Reading a Nanobody Interface: Substitutions against a Bacteriocin Immunity Protein

The target is the bacteriocin immunity protein from Ligilactobacillus equi, possibly one domain of it: MKHEERLAELNNKLGAFYEALDNETAQALVREAYYQINQGSPQANYHAIPQAMQELKRGLGTLSMRRANYLTGQSALLWRELEPYTRQSFLQNIGLARGYFG

The starting nanobody, numbered sequentially from its first residue like the target: QVQLVESGGGPVEAGGSLRLSCAASGRTSSIFLMAWFRQAPGKEREFLSVLAEDDRLLSIADSVKGRFTMSRDPAKITVYLQMNGLKPEDTAVYYCAAMGPRDMGSPNSPESYGDWGQGTQVTVSS

Predicted structure:
Amino acid sequence: MKHEERLAELNNKLGAFYEALDNETAQALVREAYYQINQGSPQANYHAIPQAMQELKRGLGTLSMRRANYLTGQSALLWRELEPYTRQSFLQNIGLARGYFG
Amino acid sequence: QVQLVESGGGPVEAGGSLRLSCAASGRTSSIFLMAWFRQAPGKEREFLSVLAEDDRLLSIADSVKGRFTMSRDPAKITVYLQMNGLKPEDTAVYYCAAMGPRDMGSPNSPESYGDWGQGTQVTVSS
Repeated sequence: MKHEERLAELNNKLGAFYEALDNETAQALVREAYYQINQGSPQANYHAIPQAMQELKRGLGTLSMRRANYLTGQSALLWRELEPYTRQSFLQNIGLARGYFG
Repeated sequence: QVQLVESGGGPVEAGGSLRLSCAASGRTSSIFLMAWFRQAPGKEREFLSVLAEDDRLLSIADSVKGRFTMSRDPAKITVYLQMNGLKPEDTAVYYCAAMGPRDMGSPNSPESYGDWGQGTQVTVSS
């Protein structure tokens, strides 16, 4: 139950971020992250989060270097809410990292 | 808004096959997922299968795995549900649904889909 609520929060944030972007390449990166964290069993989905979000971050960084920093206003605020999901320590603190502590 | 129109339902004998179609029109460029659900009389809508925008099969229900196959035409405006080995318990109204970014959620949950077709009836006789 808590895992499902936390994943729903992440999915909602990804959707809001997608809507705030005005770049098709950035939007495709968000779509791919959504697919990666929602295409398997609940356990597999939770395990996919850090890598999926890290790949999203990497892709946005590459795009930002080519166009100068394009995240502004709402999209910058929403990215700030999403960036912690790239970190294993944050995911462990909110219960989205592995259920085993081994 | 996205408009979805299902077709291909009808009566079929047990053991038979049907192929359902769902034609999408309108603002189709923002669709993340296209899914099939069904609803038997007196029951809640049941998730069947879901396809990502790039034709990746994200999920399929265990109850139909091996018998039902979801696909999309090359023009990406129509999705299909190929149903083989039909049983009387497959009798239901079959619905096509689309998910976009405003209501993103679990692919298996009807609440995650903002656009729905009117449904097509499948009736499997014994």

Every structure and every binding outcome described here is computed, not measured.

1. Computed for D103→N + G105→A + S106→N + E111→S, all in CDR3 of the starting nanobody: weaker predicted binding to the target. The starting nanobody remains the parent. A105 keeps the backbone hydrogen bond that G105 makes to the target's Y34, and N106 only grazes N11 and N38. Neither 103 nor 111 has a steady contact before or after. Elsewhere, binder F32 loses its backbone hydrogen bond to Y35, L33 loses its packing on Y35, and M99 its packing on Y34, while M104 gains Y18. These losses may outweigh the gain, but the set cannot say which substitution causes them.

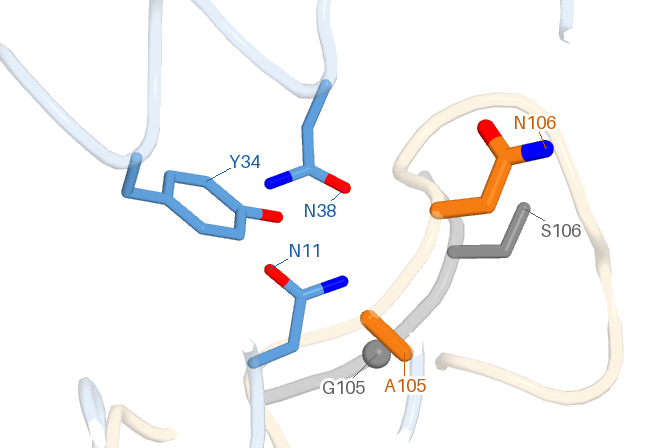
Close-up of G105→A and S106→N, with the old side chains in gray, the new ones in orange and target residues N11, Y34 and N38 in blue. In every panel, a dashed line is a polar contact in that particular model; only those that persist from model to model count as bonds in the text.

2. Under the R102→F substitution in CDR3, interaction with the target is predicted to be strongly disfavoured, and the parent stays in place. R102 forms a salt bridge with the target's E19. Phenylalanine has no charge to offer that acid, which probably accounts for much of the drop. The mutant's binding mode is not modelled with confidence, so any new contacts of F102 cannot be read.

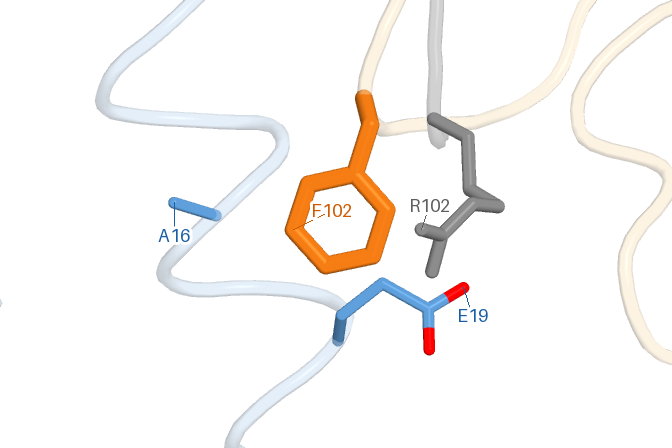
Close-up of R102→F, with target residues A16 and E19.

3. One would expect the F32→Y + A52→R + D54→R + P107→I mutant, compared with the parent, to bind the target far more weakly; it is set aside. In the parent, F32 (CDR1) packs on the target's Y18, R31 and Y34, A52 (CDR2) on Y35, and P107 (CDR3) on N38, while D54 (CDR2) sits near E32, a like charge. Replacing D54 with arginine could in principle ease that repulsion, yet no benefit appears in this company. The model of the complex is too uncertain to assign blame.

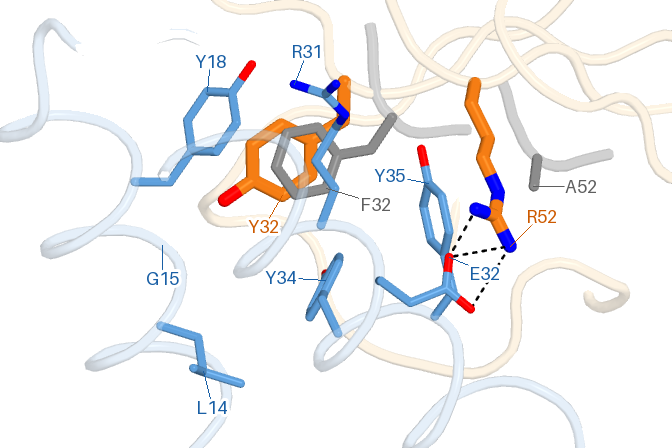
Close-up of F32→Y and A52→R, with target residues L14, G15, Y18, R31, E32, Y34 and Y35.

4. With the parent as the baseline, F32→Y + L33→Y, both in CDR1, is predicted to lower affinity for the target sharply, so the parent is unchanged. F32 and L33 are greasy side chains resting against the target's tyrosines, F32 on Y18 and Y34 and L33 on Y34 and Y35. Each substitution adds a polar hydroxyl, and L33→Y adds bulk as well, which may suit these contacts poorly. The placement of the mutant is unreliable, and the pair does not separate the two effects.

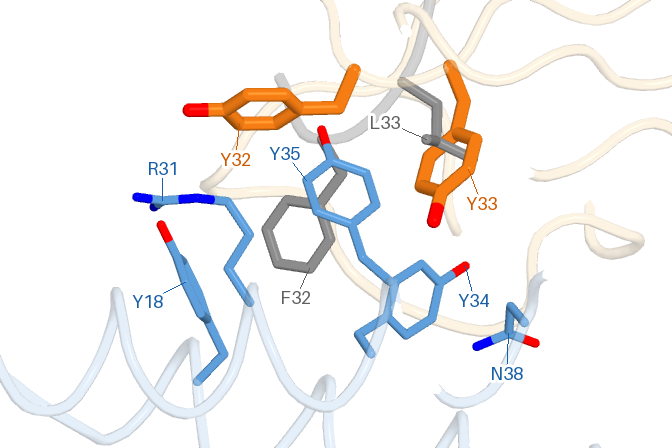
Close-up of F32→Y and L33→Y, with target residues Y18, R31, Y34, Y35 and N38.

5. Predicted affinity for F32→E + L58→F + P101→A + P107→K: a steep decline from the parent, which is kept. F32 gives up an aromatic ring for a negative charge. In CDR2, L58 packs on the target's Y35 and Q39; in CDR3, P101 packs on G15, Y18 and E19, and P107 on N38. Placing a charge where F32 meets Y18 and Y34 is a plausible part of the loss, but the four changes arrive together and their new contacts are not reliably modelled.

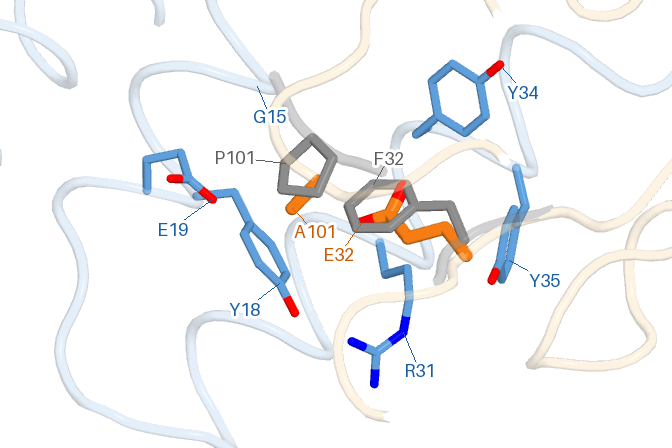
Close-up of F32→E and P101→A, the mutant laid onto the parent's pose, with target residues G15, Y18, E19, R31, Y34 and Y35.

6. The D103→N mutant, changed only in CDR3, is predicted to show stronger binding than the parent, and it becomes the new parent. Neither D103 nor N103 has a steady contact with the target, so the contacts do not explain the gain. The substitution removes a negative charge, but how that helps remains open. It does suggest that D103→N is not, by itself, what weakens the set in paragraph 1.

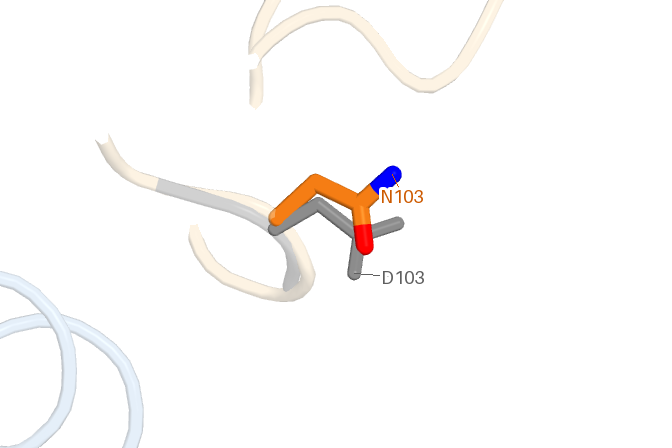
Close-up of D103→N, with no target residue near enough to be drawn.

7. Computed for F32→E + R56→N + M104→T + S106→T: far weaker predicted binding to the target, and the parent stands. The parent's R56 (CDR2) pairs with the target's E32 and packs on Y35; in CDR3, M104 packs on N11, L14, G15 and Y34, while S106 makes only slight contact. Asparagine cannot replace the arginine's charge, and threonine is shorter than methionine, so lost contacts are a reasonable suspicion. No dependable pose is available to confirm it.

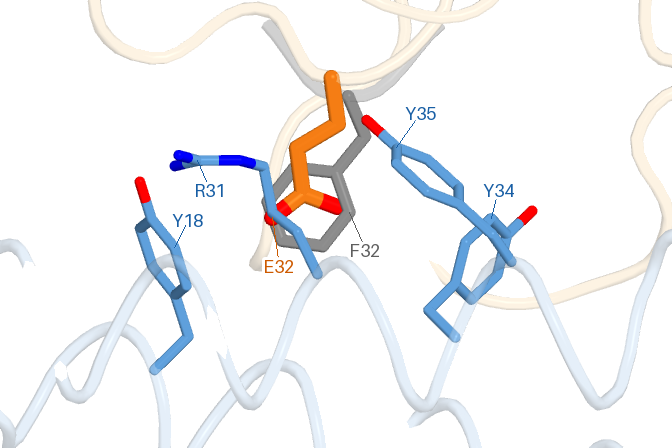
Close-up of F32→E, the mutant laid onto the parent's pose, with target residues Y18, R31, Y34 and Y35.

8. Under the L33→Y substitution in CDR1, interaction with the target is predicted to be strongly disfavoured, so L33 stays. Here the change stands alone, and Y33 still packs on the same target residues, Y34 and Y35. The contact list therefore does not explain the size of the drop. Tyrosine's greater bulk or its polar hydroxyl may be the problem. The result also makes L33→Y a sufficient suspect for the loss in paragraph 4.

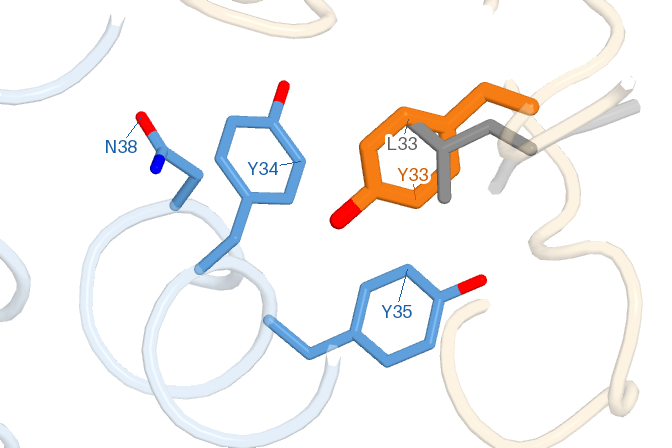
Close-up of L33→Y, with target residues Y34, Y35 and N38.

9. One would expect the F32→Y + A52→Q + L58→Y + P107→H mutant, compared with the parent, to bind the target far more weakly, and the parent carries on. Three of the four positions contact the target's tyrosines: F32 packs on Y18 and Y34, A52 on Y35, and L58 lightly touches Y35. All four replacements bring more polar groups to the interface, which may cost some of this packing. The uncertain pose leaves that untested.

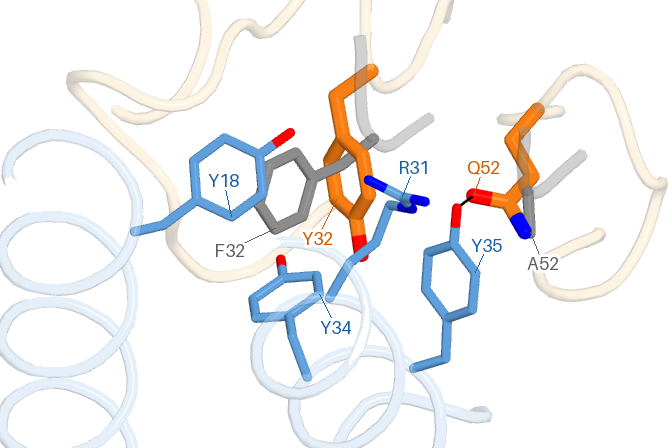
Close-up of F32→Y and A52→Q, with target residues Y18, R31, Y34 and Y35.

10. With the parent as the baseline, F32→Y + A52→R is predicted to lower affinity for the target, though less drastically than many sets above; the parent remains. Y32 gains a hydrogen bond to the target's Y18 but loses its packing on Y34 and the backbone hydrogen bond to Y35. R52 forms a salt bridge with E32, while R56 loses its own. The new arginine thus seems to replace an existing charge pair rather than add one.

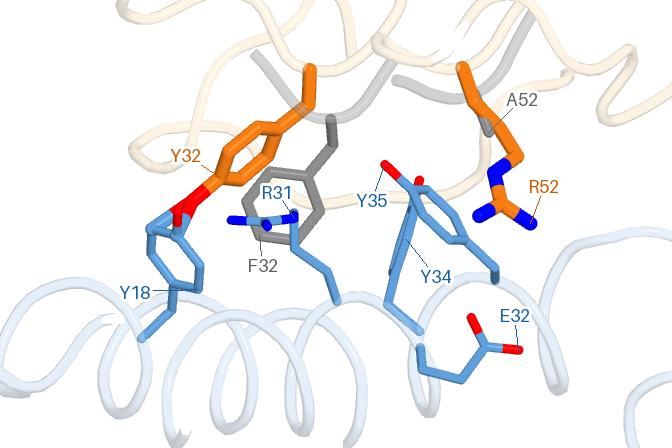
Close-up of F32→Y and A52→R, with target residues Y18, R31, E32, Y34 and Y35.

11. Predicted affinity for F32→L + L33→I + R56→P + S106→Q: a steep decline from the parent, which is retained. Leucine and isoleucine keep positions 32 and 33 greasy, but F32's aromatic ring is gone, and proline at 56 cannot make the salt bridge to the target's E32. That missing charge is a likely contributor. The interface is not confidently modelled, and the shares of the four changes stay unknown.

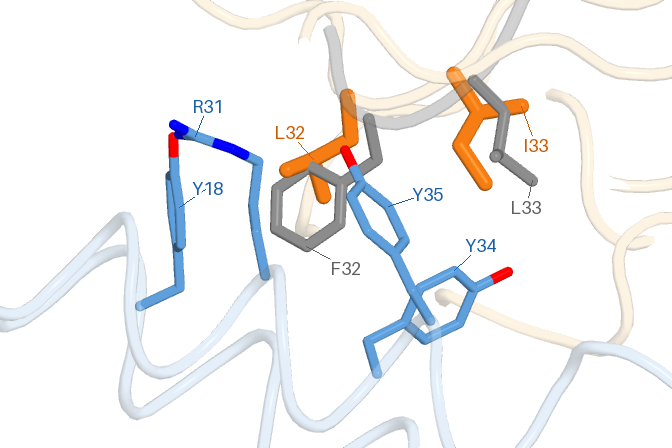
Close-up of F32→L and L33→I, with target residues Y18, R31, Y34 and Y35.

12. The F32→I + L33→G + P101→L + G105→R mutant is predicted to show far weaker binding than the parent, which is kept. I32 loses the target's Y18, and G33, with no side chain to speak of, loses Y34 and Y35. L101 trades E19 for Y34. R105 packs on A8 but no longer makes the backbone hydrogen bond to Y34, and M104 loses L14 and G15. New hydrogen bonds from E53 to Y35 and from the N103 backbone to N12 apparently do not compensate for the reduced packing.

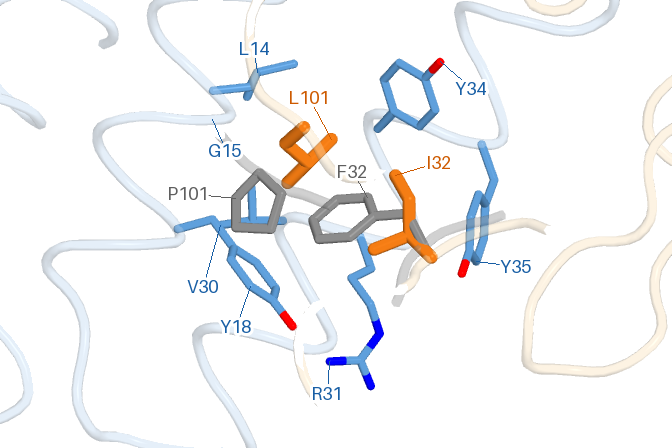
Close-up of F32→I and P101→L, with target residues L14, G15, Y18, V30, R31, Y34 and Y35.

13. Computed for A52→M + S106→N: tighter predicted binding to the target, and both substitutions enter the new parent. M52 (CDR2) extends A52's packing on the target's Y35 to R31 and Y34. N106 (CDR3) hydrogen-bonds to N11 and to the backbone of E4 and A8, where S106 had only slight contact. F32 and E53 lose their backbone hydrogen bonds to Y35, but E53 gains a hydrogen bond to Y18. A longer greasy side chain and a more capable polar one plausibly both help, though the pair does not divide the credit.

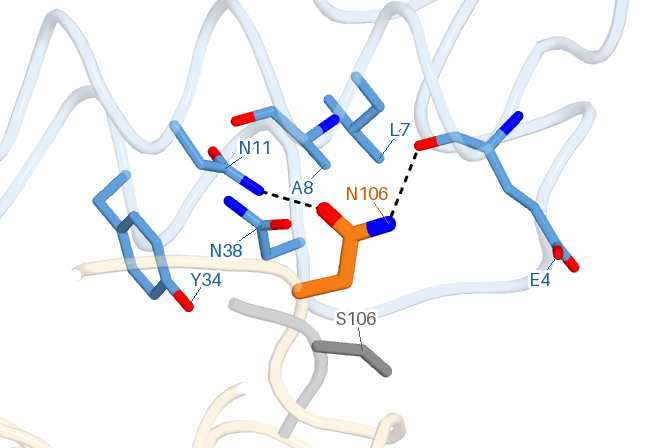
Close-up of S106→N, with target residues E4, L7, A8, N11, Y34 and N38.

14. Under the E53→K substitution in CDR2, interaction with the target is predicted to be essentially unaffected, and E53 stays in the parent. This is striking, because E53 has a salt bridge with the target's R31 and a hydrogen bond to Y18, whereas K53 only skims both residues. The contacts alone would suggest a loss. The E53 interactions may simply contribute little overall.

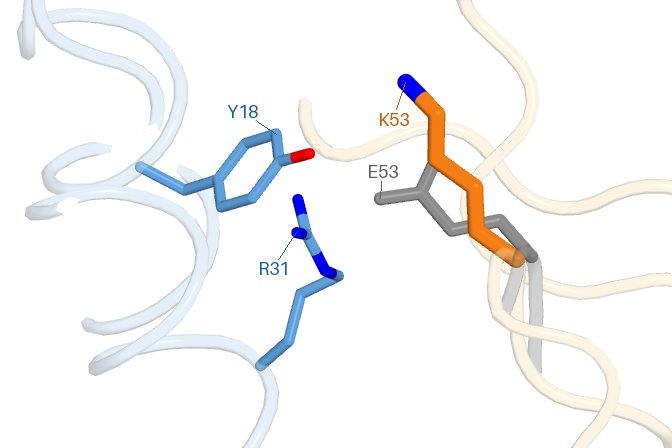
Close-up of E53→K, with target residues Y18 and R31.

15. One would expect the F32→I + M52→F + R102→L + N106→K mutant, compared with the parent, to bind the target far more weakly; none of it is carried forward. L102 loses the salt bridge with the target's E19, F52 keeps Y35 but not R31 or Y34, and I32 loses Y34. K106 gains a salt bridge with E4 in exchange for N106's hydrogen bonds. Loss of the charge at 102 is a likely contributor, in keeping with paragraph 2.

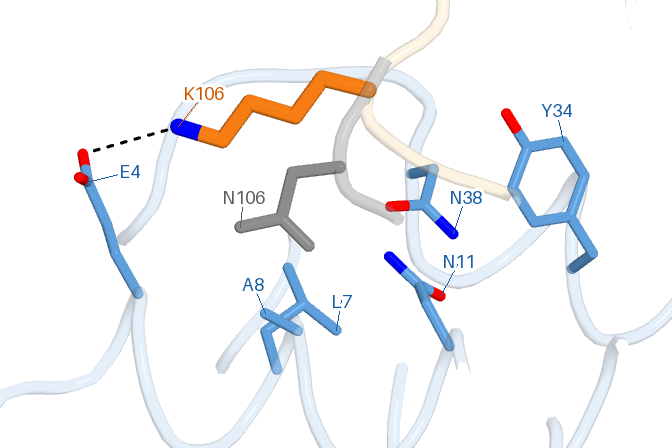
Close-up of N106→K, with target residues E4, L7, A8, N11, Y34 and N38.

16. With the parent as the baseline, L33→A + E53→K + G100→S + N108→P is predicted to raise affinity for the target, and all four substitutions are carried forward. A33 gives up the packing on the target's Y34, and K53 packs on R31 without E53's salt bridge. D54 now forms a salt bridge with R31, perhaps taking over the role of E53. M104 gains backbone hydrogen bonds to N12 and Y34. S100 and P108 have no steady contact. As E53→K alone is neutral, the gain needs at least one of the other changes, but which one is unresolved.

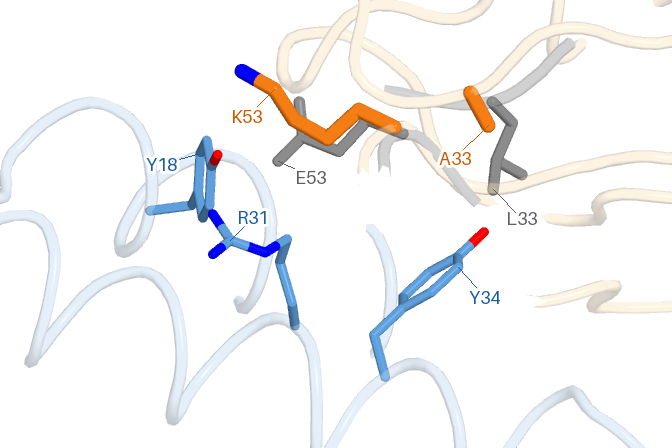
Close-up of E53→K and L33→A, with target residues Y18, R31 and Y34.

This last mutant is the best design overall, predicted to bind far more strongly than the starting nanobody: QVQLVESGGGPVEAGGSLRLSCAASGRTSSIFAMAWFRQAPGKEREFLSVLMKDDRLLSIADSVKGRFTMSRDPAKITVYLQMNGLKPEDTAVYYCAAMSPRNMGNPPSPESYGDWGQGTQVTVSS

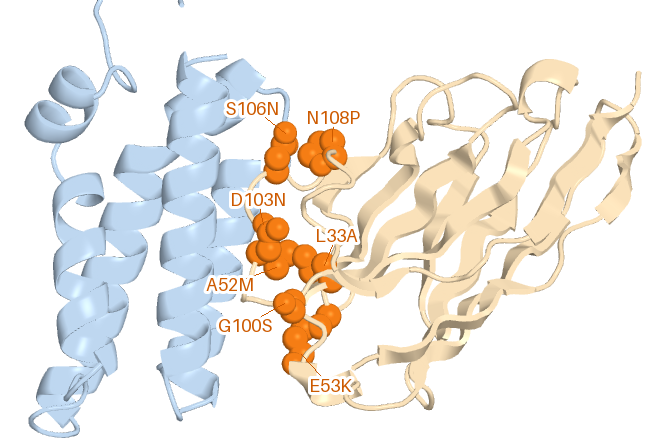
The whole final complex, with the target in pale blue, the binder in pale orange and the side chains that differ from the start as orange spheres.

Taken together, the predictions favor a binder that sets greasy side chains against the target's tyrosines and matches its charges. Position 102 most clearly wants arginine, facing E19: phenylalanine alone is predicted to be very costly, and leucine fails in company. R56 plays the same part for E32, though its replacements were tried only in sets. At 32, phenylalanine is the safest choice against Y18, R31 and Y34; every set that changes it is predicted to do worse, but none isolates it. Position 33 should not be tyrosine, while alanine is acceptable in the final combination. Position 52 favors methionine over alanine, with the doubt that S106→N came alongside; arginine, glutamine and phenylalanine appear only in losing sets. At 106, asparagine is promising but depends on its company, and its contacts are not among the confident ones in the final model. L58, P101, M104 and P107 supply packing and are best kept, although no change there was tested alone. Position 53 tolerates either glutamate or lysine, and D54 is worth keeping for R31. Finally, D103→N is a reminder that a residue without steady contacts can still matter.